Designing a minibinder against an HxlR family regulator

The surface to be covered is a patch of helices and loops, part hydrophobic and part charged, on an HxlR family transcriptional regulator from Chitinophaga. The binder is a three-helix miniprotein of 63 residues. All structures and binding effects here are model predictions, and experiments might show something different.

Target sequence: MKKLQSTNQENRQKIIASCPISYTLSLIEGRWKPMILHQLFSGVSRYSELKKVITIITERMLTAELKELELRGLIHRTAYEEVQLKVEYKLTDRGESLRTVFNQLWQWGKADRTALLTEKVAEAN

Starting binder: SNLSEEEKKELFRRIAKKMVKKAKELGAIRSEEDEKESERNLERGIEKGQFKDISDLYKNYFQ

Structure prediction before any mutation:
């Protein structure tokens, strides 16, 4: 019998393929992807503005995360070379279809975290 | 309060260092090169007056 020599990545892909919610989360989760997606859904598209707004992120991290989002088909990179190089990242139709789902997750998480912090302050007093 | 501009910047630098330390602890920053670049990015923003107050600084870190 062939022994499975799958990597953790291969096992993760099988779980994602078998569960719609796991699949959806795999598109948007990560250390930086939620922050980047939040800005893209807010209308920020230029690379320089993304870097400025997410000030703590490095160019290496931002470029890698954007490349991964593009590989997932959620955004498309366009480079314009007129007077200066201008790089934009725009949501694809598929990326736009995630807008409502992502914003609901964001709003729920923001509200829940705020409520928990308020309870901690009140209990400490 | 009556902090000078230099005192405000030093306060923001102290907070920025804590933000980078937390990002390292959470695994969002995983190399010394990335840590130094994050610190330079935050310092540049502080010097340019990009952040109005502490809340503005944290907002860029996704409250």
């Amino acid at each position: 019998m062939k022994k499975l020599q799958s990597t953790n990545q291969e096992n993760r892909q099988k779980i994602i393929a078998s569960c719609p919610i796991s699949y959806t989360l795999s598109l948007i989760e990560g250390r930086w992807k939620p922050m980047i997606l939040h800005q893209l859904f807010s209308g920020v598209s230029r690379y320089s503005e993304l870097k400025k707004v997410i000030t703590i992120i490095t160019e290496r991290m931002l470029t890698a995360e954007l490349k991964e989002l593009e590989l997932r088909g959620l955004i498309h990179r366009t480079a314009y070379e007129e007077v200066q190089l201008k790089v934009e990242y725009k949501l694809t139709d598929r990326g736009e279809s995630l807008r409502t789902v992502f914003n609901q997750l964001w709003q729920w998480g923001k509200a829940d975290r705020t409520a928990l912090l308020t309870e901690k302050v009140a209990e400490a007093n | 309060s009556n902090l000078s501009e230099e005192e405000k910047k030093e306060l923001f630098r102290r907070i920025a260092k804590k933000m980078v330390k937390k990002a390292k602890e959470l695994g969002a920053i995983r190399s010394e090169e990335d840590e130094k670049e994050s610190e330079r990015n935050l310092e540049r923003g502080i010097e340019k007056g990009q952040f109005k107050d502490i809340s503005d600084l944290y907002k860029n870190y996704f409250q």

At the outset, the binder's second helix lies along the target loop from T55 to T58, and binder D34 forms a salt bridge with target R60. The loop after the first helix meets target R31 and W32, while the third helix reaches target T55 and M35. Each candidate makes replacements in the current lead, the best binder so far, and is compared with it.

1. What happens when E37L/L42Y changes the second helix? The pair is predicted to be severely damaging, and the binder has no reliable placement. In the lead, E37 lies against target T58 and hydrogen bonds to the backbone of target E59, while L42 rests on target T55 and I56. Leucine cannot make that hydrogen bond, and tyrosine may crowd the loop.

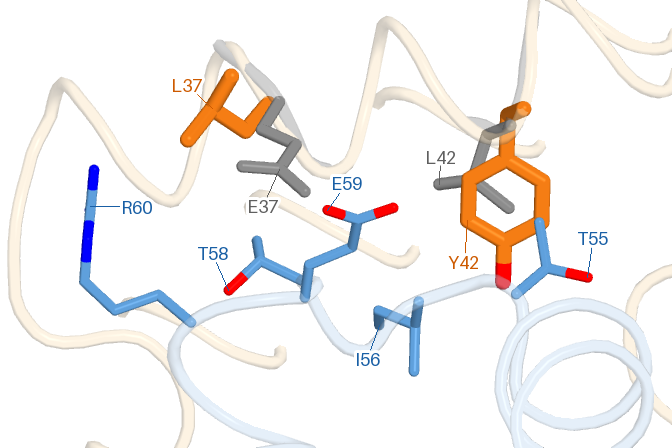
L42Y and E37L near target T55, I56, T58, E59 and R60, with old side chains gray, new ones orange and target residues blue. In every panel, a dashed line is a polar contact in that particular model; only those that persist from model to model count as bonds in the text.

2. How does the binder fare with E37K/F62Y? The predicted loss is large, with no dependable model of the complex. Lysine reverses the charge beside target T58 and E59, not far from the positive target R60. Tyrosine adds a hydroxyl to the ring that contacts target M35, possibly a poor match for that nonpolar neighbor.

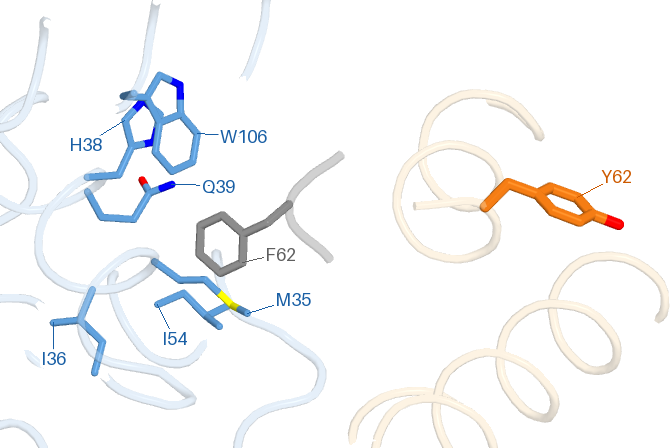
F62Y, overlaid on the lead's pose, near target M35, H38, Q39 and W106.

3. What does F62R/Q63S do at the binder's tail? This candidate is far inferior by the score, and its position on the target is uncertain. Q63 only grazes target R113, so the likelier cause is trading the F62 ring against target M35 for a charged side chain, though the two are not tested separately.

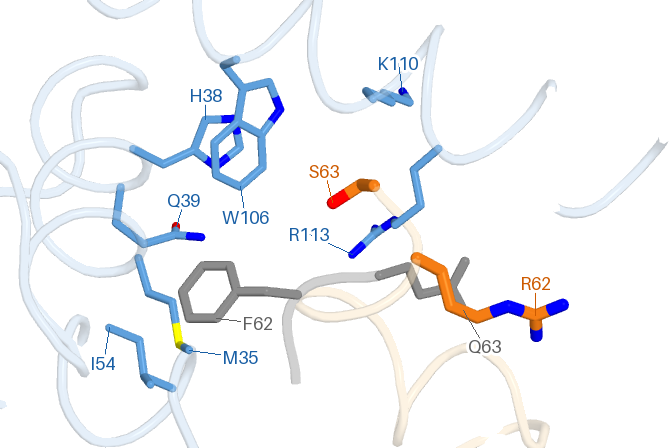
F62R and Q63S, overlaid on the lead's pose, near target M35, H38, W106 and R113.

4. Does E37M/F51Y/F62Q suit the surface? The modelled interface deteriorates sharply, leaving no trustworthy arrangement. Methionine cannot reproduce the bond from E37 to the target E59 backbone, tyrosine adds polarity where F51 meets target T55, and glutamine removes the ring beside target M35. Any of these could contribute.

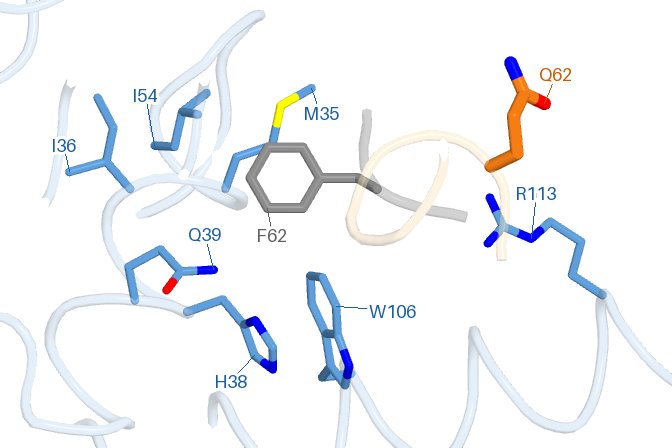
F62Q, overlaid on the lead's pose, near target M35, H38, Q39 and W106.

5. What follows from D34Q/E37D/F51L? A large predicted loss follows, again without a settled binding position. D34 contacts target T58 and M61 and pairs with target R60, and neutral glutamine gives up that charge pairing. The shorter aspartate may not reach the target E59 backbone, while leucine offers target T55 less surface than F51 does.

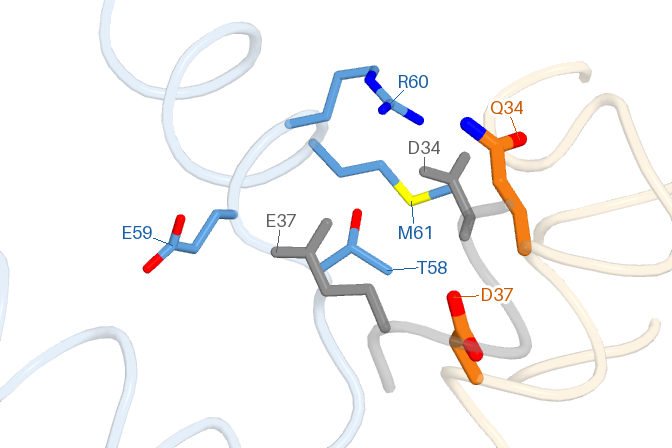
D34Q and E37D near target T58, E59, R60 and M61.

6. What is the effect of E37Q/N60M? It is predicted to be advantageous, and this candidate becomes the current lead. Q37 stays against target T58 but drops the bond to the target E59 backbone. N60 had no consistent partner, whereas M60 lies against target H38 and W106, aromatic residues that plausibly suit its flexible, nonpolar chain. Elsewhere, binder D53 gains a salt bridge to target K52, and binder I54 and L57 meet target T55 and I54, respectively. Binder V20 leaves target I56, D34 leaves target T58, and N41 loses its bond to the target T55 backbone. The gain may therefore reflect a broader shift in the fit.

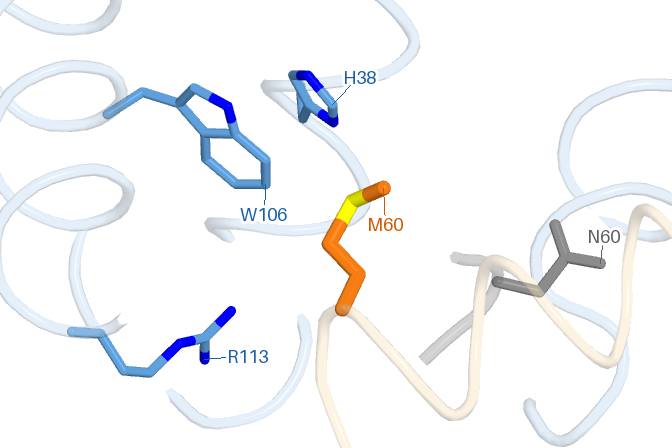
N60M near target H38, W106 and R113, with the previous binder overlaid on the new pose.

7. How does the new lead respond to L42S/Y61G? The modelled interaction gets much weaker, and no convincing complex emerges. In this lead, Y61 contacts target M35 and W106 and hydrogen bonds to target H38. Glycine removes that whole side chain and may loosen the third helix, while serine strips away most of the nonpolar surface that L42 presents to target T55 and I56.

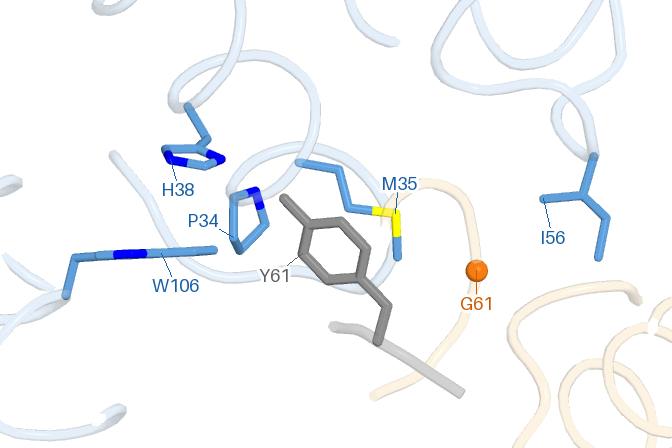
Y61G, overlaid on the lead's pose, near target P34, M35, H38 and W106.

8. Where does L26D/D34T leave the design? It is far inferior by the score, with its placement unresolved. L26 merely brushes target R31, so an aspartate there might offer a charge partner, but it could also unsettle the first helix. Threonine at 34 lacks the charge needed for the salt bridge to target R60, as did the glutamine tried earlier.

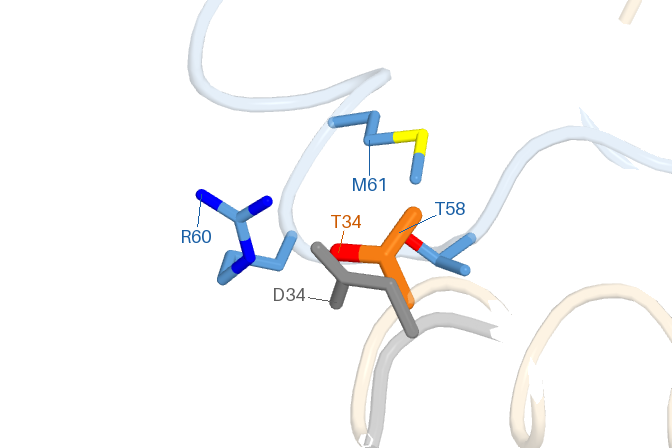
D34T, overlaid on the lead's pose, near target T58, R60 and M61.

9. What comes of A23P/S38N/L57E, with a replacement in each helix? The set is predicted to be highly damaging, and the binder cannot be placed with confidence. A23 has little contact with target I56, but proline tends to break helices. Asparagine may be too bulky where S38 nestles against target I56 and bonds to its backbone. Glutamate puts a charge where L57 covers the largely nonpolar target I54, T55 and I56.

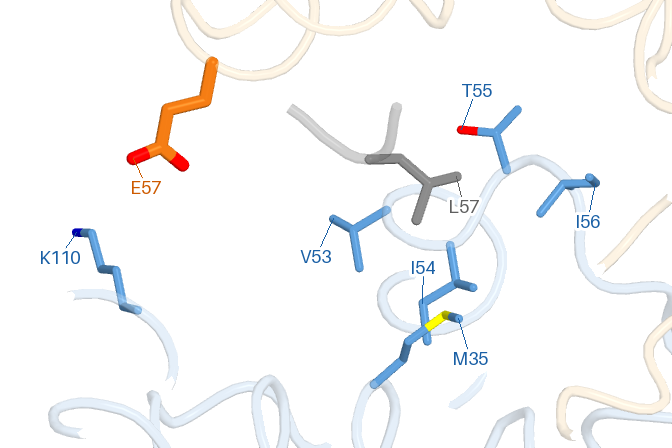
L57E, overlaid on the lead's pose, near target I54, T55 and I56.

10. How does L42M/Y61H/F62K compare? The modelled interface deteriorates greatly. M42 preserves the contacts with target T55 and I56. H61, however, only skims target W106 and R113, losing tyrosine's hold on target M35 and H38. F62 sat among target W32, M35 and I56, whereas K62 just brushes target H38. The starting contacts of binder V20, D34 and N41 return, but Q50 and D53 leave target K52 and binder I54 leaves target T55. The pattern points to the loss of the two large rings as the main cost.

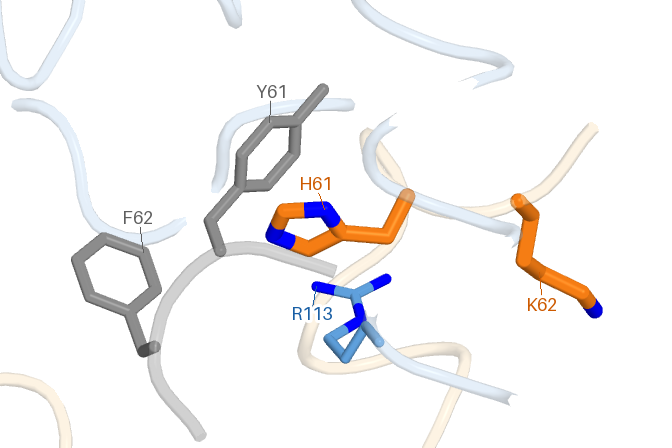
Y61H and F62K with target R113, the previous binder overlaid on the new pose.

11. What does I29L/L57N bring? The modelled interaction gets weaker. L29, in the loop after the first helix, keeps isoleucine's contact with target M61 but loses target I56. N57 exchanges leucine's cover of target I54, T55 and I56 for hydrogen bonds to the backbone of target V53 and T55, and binder D53 newly touches target V53. These additions apparently do not repay the lost hydrophobic contact.

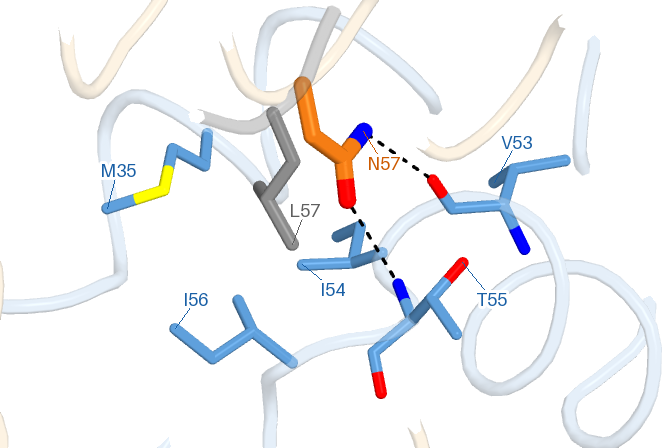
L57N near target V53, I54, T55 and I56.

12. What if the binder carries L26A/L57A/Y61L? A large loss is predicted, and the model finds no reliable fit. L26 contributes little against target R31, but alanine at 57 probably falls short of target I54 to I56. Leucine at 61 lacks both the ring that meets target M35 and W106 and the hydroxyl that can bond to target H38. Nonpolar character alone seems insufficient.

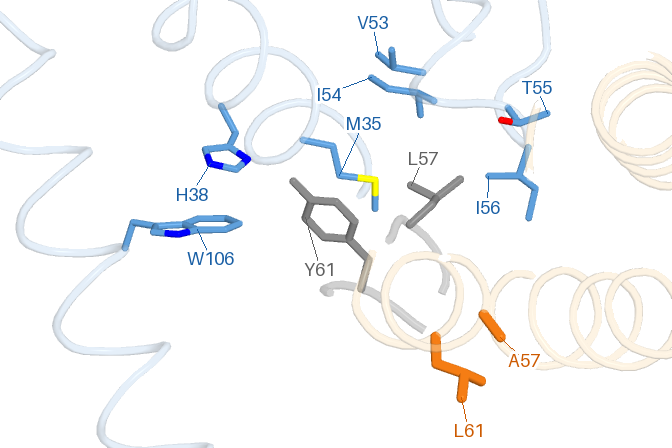
Y61L and L57A, overlaid on the lead's pose, near target M35, H38, I54, I56 and W106.

13. How does Q50R/D53L/M60N change matters? The modelled interface improves, and all three replacements pass into the current lead. R50, in the loop before the third helix, keeps glutamine's contact with target K52 despite their like charges. L53 gives up the salt bridge and lies against that same lysine, perhaps using its hydrocarbon stem. The restored N60 loses target H38 but still meets target W106, and its backbone bonds to target R113. Methionine is thus not essential here, although the contacts do not reveal which replacement produces the gain.

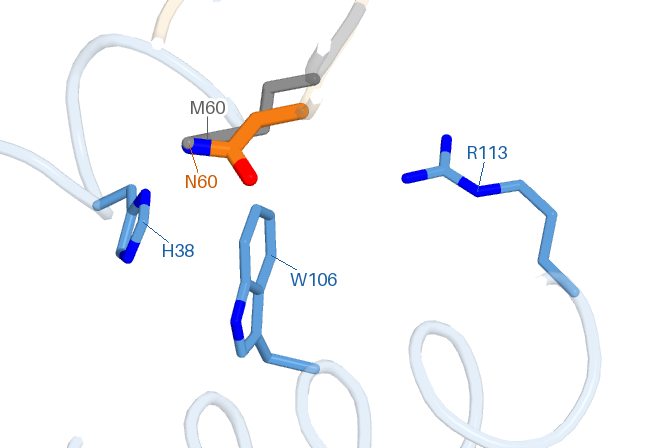
M60N near target H38, W106 and R113.

14. What is the result of M19I/Y61L? The candidate is much inferior by the score. Position 19, in the first helix, has only marginal contact with target I56 before and after. L61 merely grazes target W32 and M35, giving up tyrosine's close fit with target M35, H38 and W106 and its hydrogen bond to H38. Binder L53, L57 and N60 also lose target K52, T55 and W106, respectively, suggesting that Y61 helps seat the whole third helix.

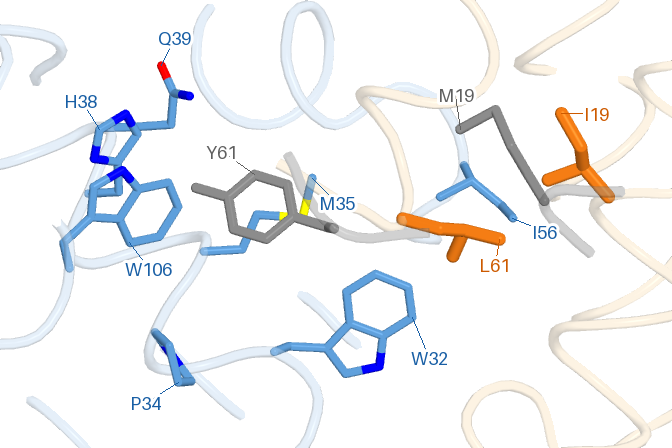
Y61L and M19I near target W32, M35, H38, I56 and W106.

15. How does A28F/R50N/N60A perform? It is predicted to be very damaging, with no clear binding position. A28 sits against target W32 and bonds to it through the backbone, a close approach that phenylalanine may obstruct. The shorter side chains at 50 and 60 may also lose touch with target K52 and W106.

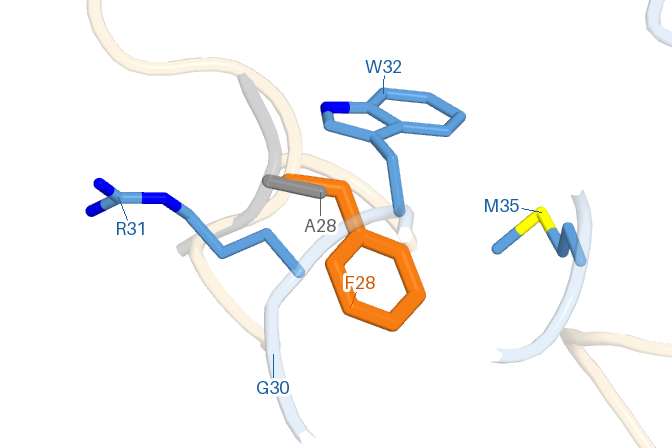
A28F, overlaid on the lead's pose, near target G30, R31, W32 and M35.

16. What does E35Q/Q37E do to the second helix? The pair is predicted to be tolerated, scoring about the same, and the lead stays unchanged. Position 35 has no lasting target contact in either form. E37 remains against target T58 and recovers its bond to the target E59 backbone. Binder L53 gains target V53, while Y61 loses some contact with target H38. Glutamate and glutamine appear about equally suitable at 37.

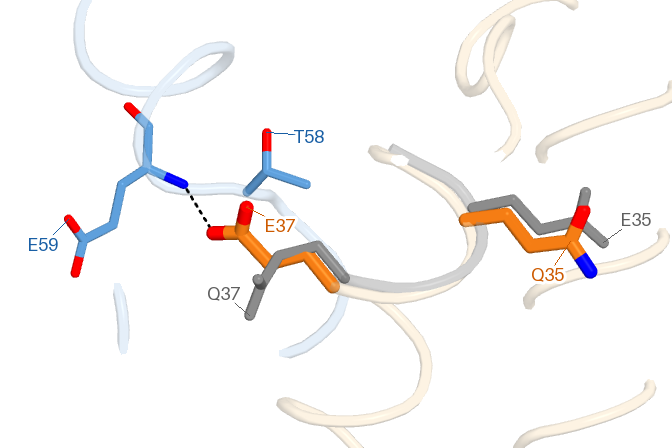
Q37E and E35Q near target T58 and E59.

The best design overall is candidate 13, which carries E37Q/Q50R/D53L relative to the start, with position 60 back to asparagine. It is far superior to the starting binder by the score, and its interface is predicted with confidence.

Final binder: SNLSEEEKKELFRRIAKKMVKKAKELGAIRSEEDEKQSERNLERGIEKGRFKLISDLYKNYFQ

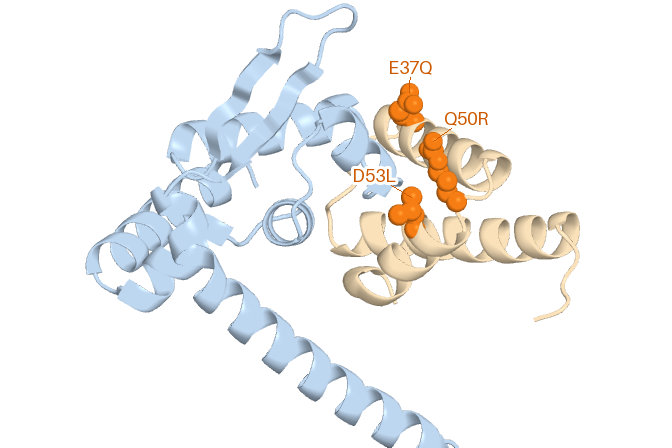
The final complex, with the target pale blue, the binder pale orange and side chains that differ from the start as orange spheres.

The predictions favor a binder with two aromatic anchors on its third helix: tyrosine at 61 against target M35, H38 and W106, and phenylalanine at 62 against target W32, M35 and I56. They also favor hydrophobic cover for target I54 to I56, supplied by binder L57, L42 and I29. Around this core, the preferred design keeps a small A28 beside target W32, S38 and N41 bonding to the target loop's backbone, D34 opposite target R60, and glutamine or glutamate at 37. Binder R50 and L53 can lie along target K52 without a salt bridge, while the backbones of K59 and N60 reach target R113.

The predictions argue against changing either aromatic anchor, shrinking L57 or making it polar, removing the charge at 34, or adding bulk at 28. Because every candidate combines replacements, these preferences are inferences, best supported at 57, 61 and 62, where several different replacements all accompany predicted losses.